The target is a fibronectin type-III domain of human usherin: GTVNVFVKTQGSRKAHVRWEAPFRPNGLLTHSVLFTGIFYVDPVGNNYTLLNVTKVMYSGEETNLWVLIDGLVPFTNYTVQVNISNSQGSLITDPITIAMPPG

The starting antibody Fv, with heavy (H:) and light (L:) chains numbered sequentially and target residues left unprefixed: VH: QVQLQQSGTELKKPGASVKISCKATGYSVTDYFNEWIKQRPGHGLEWIGEIHPKKDYTNYNENFKGKATFTANTSSNTVYMQLSSLTSEDSAVYYCARDRGIRAFDYWGQGTLVTVSA VL: DIVMTQSQKFMSTSVGDRVSVTCKASQNVGLSVAWYQEKPGQSPKTLIYSGNIRHSGVPDRFTGSASGTDFTLTITNVQSEDLAEYFCQQDQIYPDTFGGGTKLEIK

This is the structural model for those sequences.
């Protein structure tokens, strides 16, 4: 079924991502939290740039249904998805858009 | 059946500290955000902060940093809030509440009255 | 911090009426607003979360709605047991903040 995702901001650079456990017929679940938006990227040559990319901000094999994400850019919109998988398949949530507060 | 049972009324002198307990029944405190809220007449409700015992996570409202400290005893399924250096401004009813993370504070304790007077 | 303003401190109504309690956020909080009911001598009880979703066991005469930063709790067919204080809360941006409350009296 549908997996609900909730995102709550903390300051201008952090967000809590929270989700509900899906129905799981077998085995341990792997949870990955993906953010798409502008990040500071450590480029070749040690020059940081701002790029619009998708980053995996968390990945874990536990029943923990929340994570604190750091390293977000103030005053930036992100789309957030949770990918939940096991050996038999995967489910990715519909994207949720959040707006980070200004710094 | 979900229930949060808080410790009883506290009478304290300025400068003392107090520790309020919140015992959960019907669920594990390690599966939820455990919220603390202050209610004082004329000042409404204030969020003090939260503890999630999994990963030893705490988050405090800036107005309560240095005032409130959260701990948990997972074997007794109880969370605690300690208030230090009490003043008359700390006289209030204090609530604990459960937050699943996406459904607001779905269950509240009965409240603990703290009175600070000389 | 986000200020949640409930401009009406007191409201009076009669059994069977329709009443709306309003709450305004000082900035965009999406739909992340909850409504709580505090009856005399009782602790708060959750009515609505995520702007318009009823908590389990809440009668369908309680309805939440949102327009921009304006949030409304509507009670239709008001009952005598609805005598309470009603609080809004935003939970989109830390720290969580509450409205000042609206006391509903039933004539």
């Amino acid at each position: 079924g549908t997996v609900n995702v909730f995102v709550k901001t903390q300051g201008s650079r952090k967000a809590h991502v929270r989700w509900e456990a899906p129905f799981r017929p077998n085995g341990l679940l792997t949870h990955s939290v993906l953010f798409t938006g502008i990040f500071y990227v450590d480029p070749v040559g040690n020059n940081y740039t701002l790029l619009n990319v998708t980053k995996v901000m968390y990945s874990g094999e536990e029943t923990n249904l929340w994570v604190l994400i750091d390293g977000l850019v103030p005053f930036t919109n992100y789309t957030v998805q949770v990918n939940i998988s096991n050996s038999q398949g995967s489910l990715i949530t519909d994207p949720i858009t959040i707006a980070m507060p200004p710094g | 059946q979900v229930q949060l049972q808080q410790s009883g009324t506290e009478l304290k002198k300025p400068g003392a500290s107090v520790k309020i307990s919140c015992k959960a029944t019907g669920y594990s405190v390690t599966d939820y955000f455990n919220e603390w809220i202050k209610q004082r007449p004329g000042h409404g409700l204030e969020w003090i902060g939260e503890i999630h015992p999994k990963k030893d996570y705490t988050n405090y409202n800036e107005n309560f940093k240095g005032k409130a400290t959260f701990t948990a005893n997972t074997s007794s399924n109880t969370v605690y809030m300690q208030l230090s250096s009490l003043t008359s401004e700390d006289s209030a009813v204090y609530y604990c509440a459960r937050d699943r993370g996406i459904r607001a504070f779905d269950y509240w304790g009965q409240g603990t009255l703290v009175t600070v007077s000389a | 911090d986000i200020v949640m303003t409930q401009s009406q401190k007191f409201m009076s109504t009669s059994v069977g009426d329709r009443v709306s309690v309003t709450c305004k956020a000082s900035q965009n909080v999406g739909l992340s607003v909850a409504w709580y009911q505090e009856k005399p001598g009782q602790s708060p009880k959750t009515l609505i979360y995520s702007g318009n979703i009823r908590h389990s066991g809440v009668p369908d005469r309680f309805t939440g709605s949102a327009s921009g930063t304006d949030f409304t709790l509507t009670i239709t067919n008001v009952q005598s047991e609805d005598l309470a204080e009603y609080f809004c809360q935003q939970d989109q941006i830390y720290p969580d903040t509450f409205g000042g409350g609206t006391k509903l009296e039933i004539k």

Nothing was measured; every structure and every effect on binding is a model's prediction.

## Design 1: H:Phe33 to Ile

H:Phe33, in CDR-H1, packed against Arg18 and Trp66. Set against the starting antibody, the Ile variant was predicted to bind far worse. It could not be placed reliably, and I suspect a branched side chain cannot substitute for a flat ring against these two planar groups.

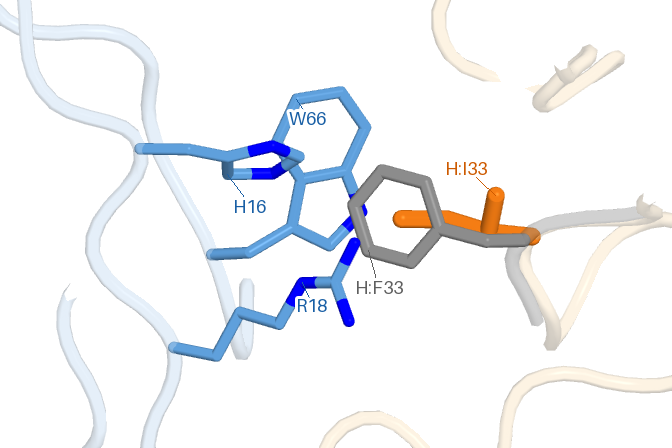
H:Phe33 to Ile beside His16, Arg18 and Trp66, with the old side chain gray, the new one orange and target residues blue. Only one of the repeated predictions is pictured each time, with dashes for its possible hydrogen bonds; some don't hold up in repeat predictions, and the text doesn't count them.

## Design 2: H:Arg100 to Lys, L:Tyr94 to Thr

H:Arg100, in CDR-H3, only grazed Glu20. L:Tyr94, in CDR-L3, lay against Lys8, Gln10 and His16, paired its backbone with Thr9 and hydrogen-bonded to Arg18. The variant's predicted affinity was much lower than the incumbent's, and no dependable pose emerged. Losing the tyrosine's reach seems the likelier cause, though the replacements were not separated.

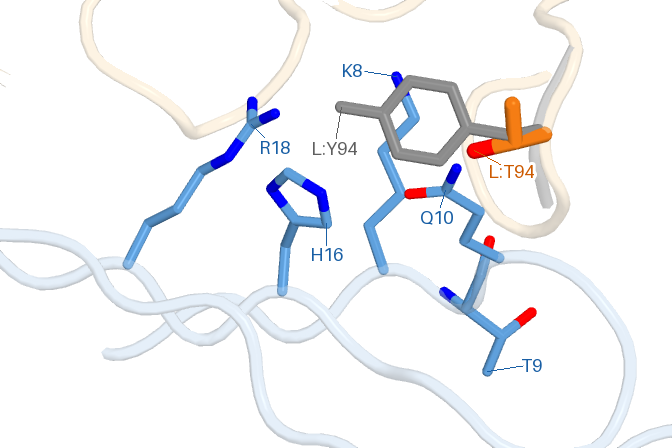
L:Tyr94 to Thr, overlaid on the earlier pose, with Lys8, Thr9, Gln10, His16 and Arg18.

## Design 3: L:Tyr94 to Trp

Here the tyrosine spanning Lys8, Gln10, His16 and Arg18 was replaced alone. The Trp variant showed far poorer modelled binding and an uncertain placement. Aromaticity was apparently not enough: the indole is bulkier and has no hydroxyl to offer Arg18.

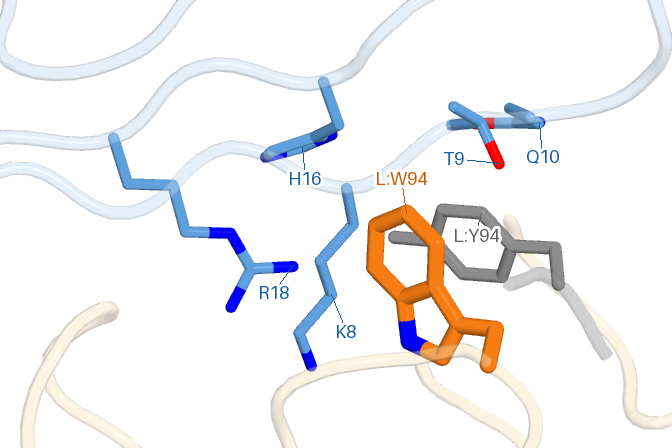
L:Tyr94 to Trp among Lys8, Thr9, Gln10, His16 and Arg18.

## Design 4: H:Tyr57 to Pro

H:Tyr57, in CDR-H2, packed against His16 and Trp66 and hydrogen-bonded to His16. Frankly, the Pro mutant looked like a long step backward in the prediction. It found no convincing pose; proline removes the aromatic ring and may also have strained the loop.

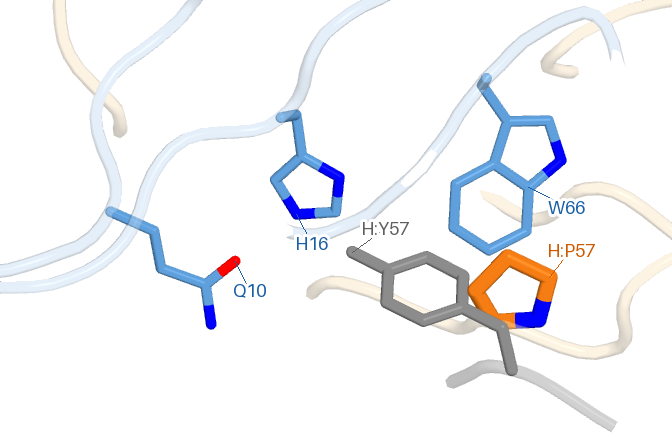
H:Tyr57 to Pro near Gln10, His16 and Trp66.

## Design 5: L:Asp91 to Tyr

L:Asp91, in CDR-L3, made only glancing contact with Phe6 and Lys8. In the Tyr variant, predicted recognition of the target improved, and it became the incumbent. The new ring packed against Phe6, probably supplying a well-fitted partner that the short carboxylate could not.

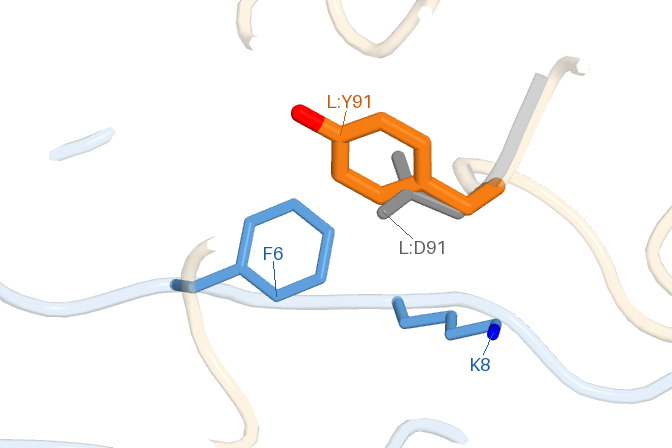
L:Asp91 to Tyr beside Phe6 and Lys8.

## Design 6: H:Tyr57 to Val

This replacement again removed the ring resting on His16 and Trp66. On this prediction, valine would make binding much weaker. The complex was poorly defined even without proline's backbone constraint, which suggests that the tyrosine side chain itself mattered.

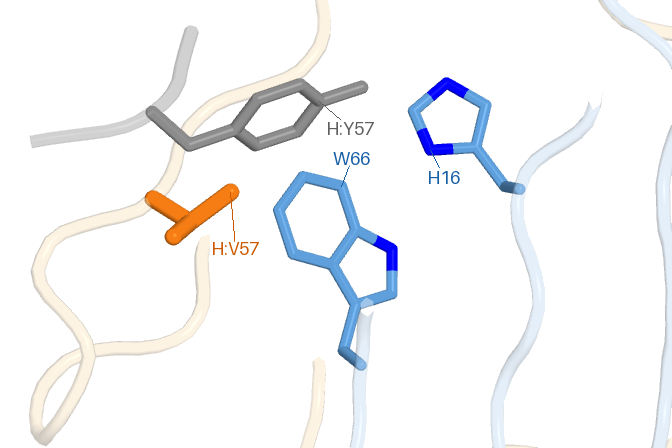
H:Tyr57 to Val with His16 and Trp66.

## Design 7: H:Tyr57 to Phe, H:Asp99 to Ser

The first replacement removed the hydroxyl available to His16, and the second the CDR-H3 carboxylate that formed a salt bridge with Arg18. Compared with the incumbent, the variant's computed binding was far inferior. With no trustworthy pose and neither replacement tried alone, either loss could have been responsible.

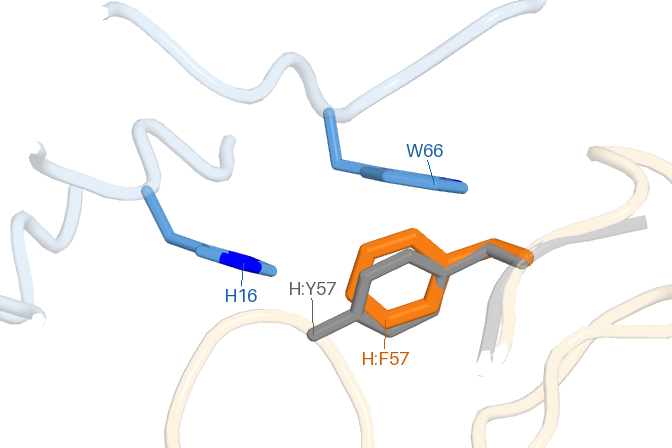
H:Tyr57 to Phe, overlaid on the earlier pose, with His16 and Trp66.

## Design 8: H:Tyr57 to Asn, L:Tyr94 to Asn

Both tyrosines touched His16, with H:Tyr57 also covering Trp66 and L:Tyr94 reaching Lys8, Gln10 and Arg18. Predicted affinity fell far below the incumbent's, and the binding mode was unresolved. Asparagine can hydrogen-bond, but presumably lacked the length and flat surface needed at one or both sites.

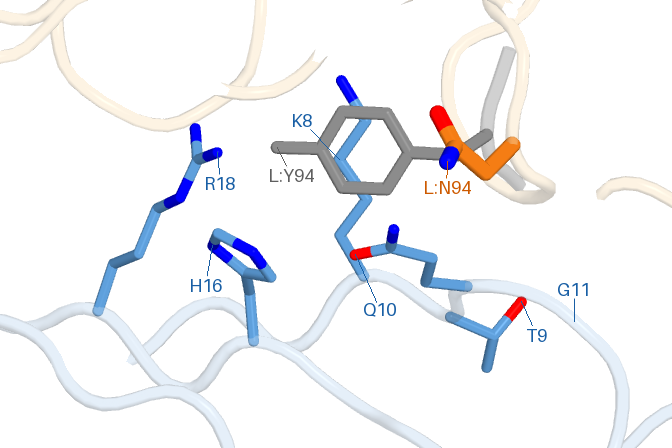
L:Tyr94 to Asn, overlaid on the earlier pose, with Lys8, Thr9, Gln10, Gly11, His16 and Arg18.

## Design 9: H:Phe33 to Ile, L:Tyr94 to Phe

These residues both met Arg18, H:Phe33 by packing and L:Tyr94 by a hydrogen bond. The variant showed much poorer predicted binding and no settled pose. Since H:Ile33 had been damaging alone, this said little about the tyrosine's hydroxyl.

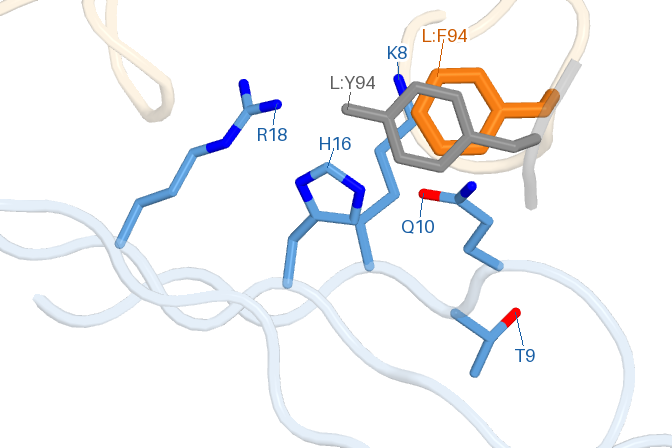
L:Tyr94 to Phe with Lys8, Thr9, Gln10, His16 and Arg18.

## Design 10: L:Tyr91 to Trp

L:Tyr91 packed against Phe6. As modelled, the Trp mutant looked like a serious setback. It could not be positioned with confidence; perhaps the fused ring was too broad for a space that suited tyrosine.

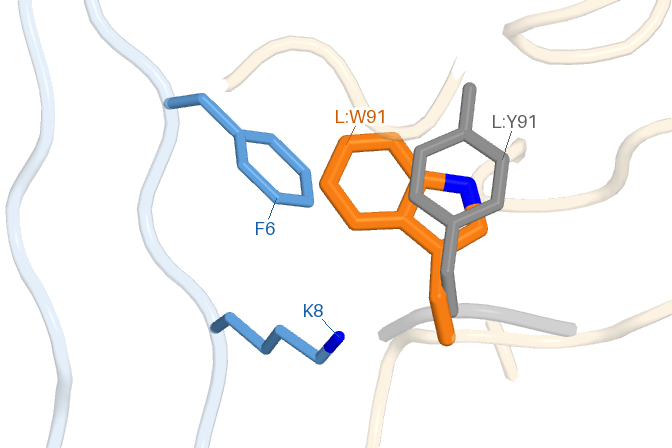
L:Tyr91 to Trp, overlaid on the earlier pose, with Phe6 and Lys8.

## Design 11: H:Gly101 to Ser, L:Tyr91 to Arg

H:Gly101, in CDR-H3, hydrogen-bonded to Arg18 through its backbone, while L:Tyr91 lay against Phe6. Predicted recognition was about equal to the incumbent's, so neither replacement was kept.

H:Ser101 and H:Arg103 now packed on Phe6, while L:Arg91 sat near the like charges of Lys8 and Arg18. H:Ile102 moved from Asn4 and Trp19 toward Lys8, H:Phe33 reached His16, and H:Asn59 lost its bond to Gln10. The new packing may have offset the repulsion and the lost ring.

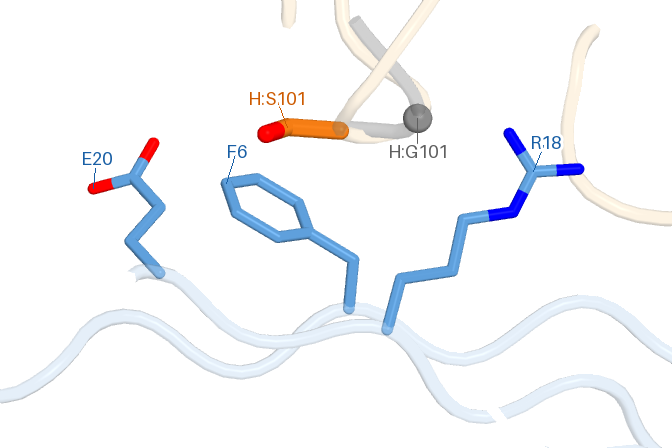
H:Gly101 to Ser near Phe6, Arg18 and Glu20.

## Design 12: H:Gly101 to Asn

The glycine, whose backbone bonded to Arg18, was now replaced alone. On this prediction, asparagine would make binding stronger, and the variant became the incumbent.

H:Asn101 kept the backbone bond, packed on Arg18 and hydrogen-bonded to the backbones of Trp19 and Leu65. H:Phe33 gained His16, although H:Asn59 lost Gln10 and L:Ser32 eased away from Phe6. The amide probably helped by filling empty space with a group able to bond to its surroundings.

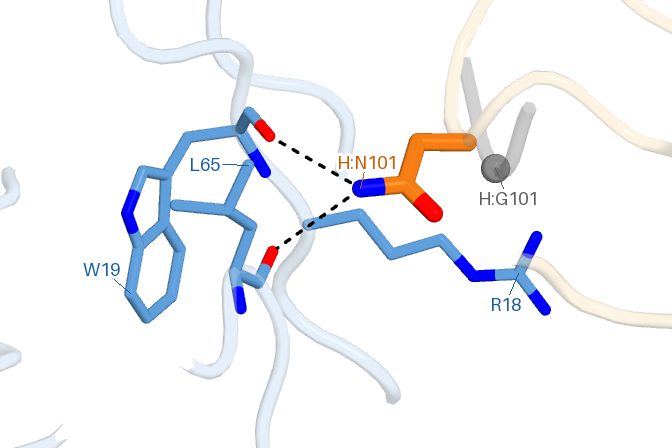
H:Gly101 to Asn with Arg18, Trp19 and Leu65.

## Design 13: H:His52 to Gly, H:Asn101 to Tyr

H:His52, in CDR-H2, packed against and hydrogen-bonded to Trp66; H:Asn101 engaged Arg18, Trp19 and Leu65. Set against the incumbent, the variant was essentially indistinguishable in predicted binding and was not retained.

The pose shifted, and H:Tyr101 packed against Phe6, Arg18 and Glu20. H:Gly52 made no consistent contact, H:Phe33 left His16, and H:Arg103 lost its salt bridge to Glu20. The larger ring may have compensated for those losses.

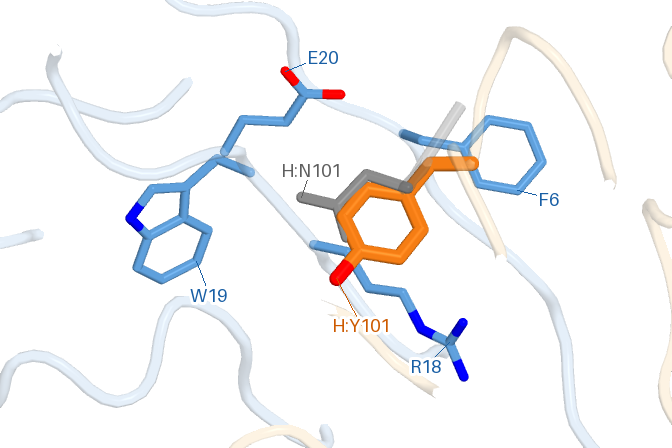
H:Asn101 to Tyr near Phe6, Arg18, Trp19 and Glu20, with the old binder overlaid on the new pose.

## Design 14: L:Tyr94 to Phe

In the incumbent, L:Tyr94 hydrogen-bonded to both His16 and Arg18, besides its packing and its backbone pairing with Thr9. The Phe variant's predicted affinity was far lower. Only the packing on Lys8 survived at this position, and H:Asn101 lost its backbone bond to Arg18. As only the hydroxyl had been removed, I infer that it anchored the whole arrangement.

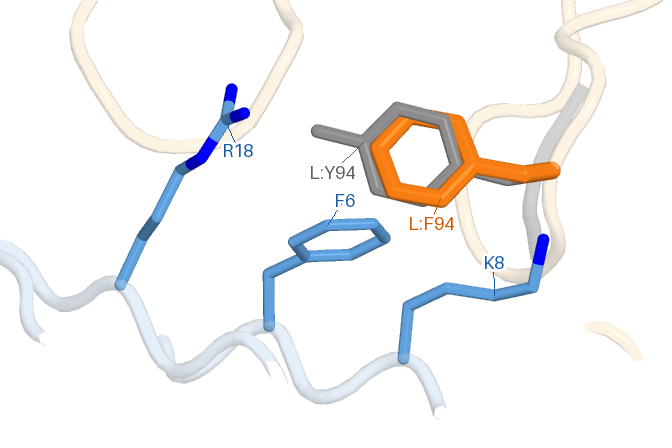
L:Tyr94 to Phe near Phe6, Lys8 and Arg18, with the old binder overlaid on the new pose.

## Design 15: L:Tyr91 to His

The ring packed against Phe6 was exchanged for a smaller, more polar one. The His variant showed far poorer computed binding, with no reliable placement. Taken with tryptophan, this suggests a particular fit for tyrosine, though the contacts do not explain why arginine was tolerated alongside H:Ser101.

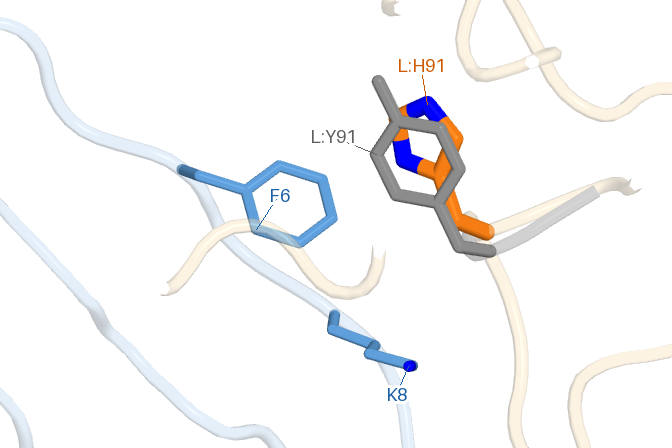
L:Tyr91 to His, overlaid on the earlier pose, with Phe6 and Lys8.

## Design 16: H:Ile102 to Glu, L:Ser32 to Asn

H:Ile102, in CDR-H3, packed against Asn4, Phe6, Arg18 and Glu20, whereas L:Ser32, in CDR-L1, just brushed Phe6. In the prediction, this mutant looked like an improvement, and both replacements passed into the incumbent.

H:Glu102 hydrogen-bonded to Asn4 and packed on Asn4 and Phe6, while L:Asn32 only skimmed Phe6 and Val7. H:Asn101 gained Phe6 and traded its backbone bond to Arg18 for a side-chain one. The H:His52 hydrogen bond to Trp66 and the H:Arg103 salt bridge to Glu20 were lost. A polar partner for Asn4 may have helped, but neither replacement can be credited alone.

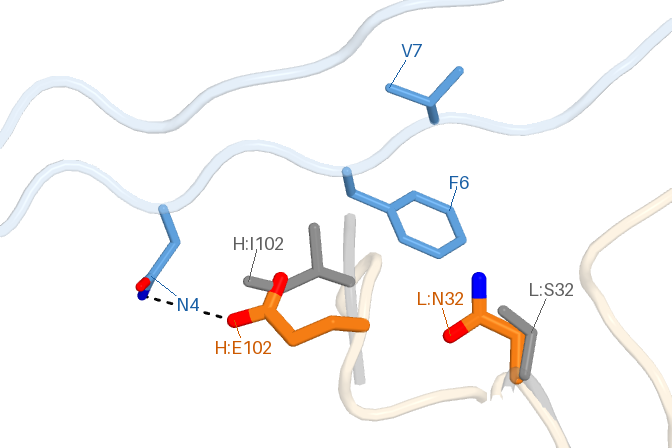
H:Ile102 to Glu and L:Ser32 to Asn near Asn4, Phe6 and Val7, with the old binder overlaid on the new pose.

## Design 17: H:Lys55 to Arg

H:Lys55, in CDR-H2, rested against Asn64. Predicted recognition by the Arg variant about matched that of the incumbent, which stayed. Arginine packed on Asn64 and Trp66 and hydrogen-bonded to Asn64 and the Trp66 backbone, while H:Glu102 lost its packing on Phe6. The gains and the loss may have cancelled.

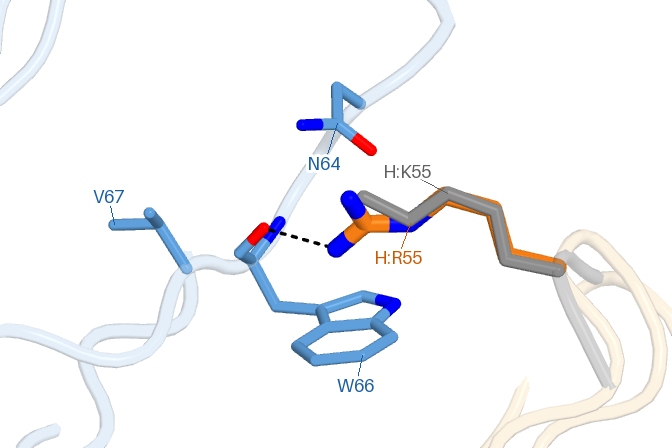
H:Lys55 to Arg with Asn64, Trp66 and Val67.

## What the target wants

Design 16 was the best overall, carrying H:Gly101 to Asn, H:Ile102 to Glu, L:Ser32 to Asn and L:Asp91 to Tyr: VH: QVQLQQSGTELKKPGASVKISCKATGYSVTDYFNEWIKQRPGHGLEWIGEIHPKKDYTNYNENFKGKATFTANTSSNTVYMQLSSLTSEDSAVYYCARDRNERAFDYWGQGTLVTVSA VL: DIVMTQSQKFMSTSVGDRVSVTCKASQNVGLNVAWYQEKPGQSPKTLIYSGNIRHSGVPDRFTGSASGTDFTLTITNVQSEDLAEYFCQQYQIYPDTFGGGTKLEIK

It was predicted to bind far better than the starting antibody, with moderate confidence in the interface.

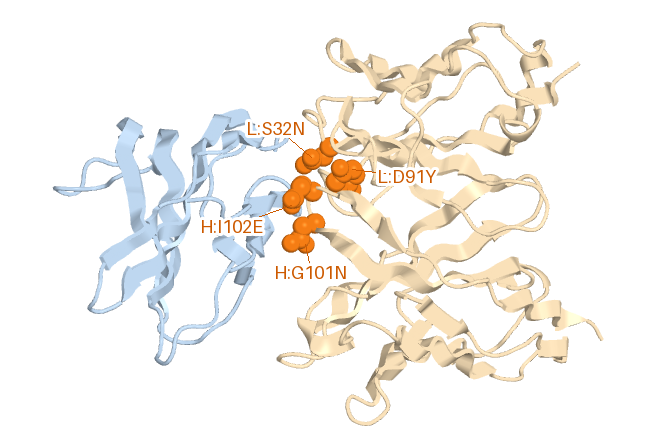
The final complex, with the target pale blue, the binder pale orange and side chains that differ from the start as orange spheres.

The predictions favor surrounding Arg18 with carboxylates at H:Glu50 and H:Asp99, a ring at H:Phe33, an amide at H:Asn101 and the hydroxyl of L:Tyr94. His16 and Trp66 appear to want the aromatic faces of H:Phe33 and H:Tyr57. Along the neighboring strand, L:Gln92 and L:Tyr94 bond to the backbone at Val7 and Thr9, and L:Asp96 pairs with Lys8. Phe6 favors tyrosine at L:91, and the modelled edge suits charged partners: H:Glu102 for Asn4 and H:Arg100 for Glu20.

The predictions argue against replacing L:Tyr94, even with phenylalanine, removing the rings at H:33 or H:57, or putting tryptophan or histidine at L:91. They leave more freedom at H:55 and H:101, although added contacts did not always bring stronger predicted binding.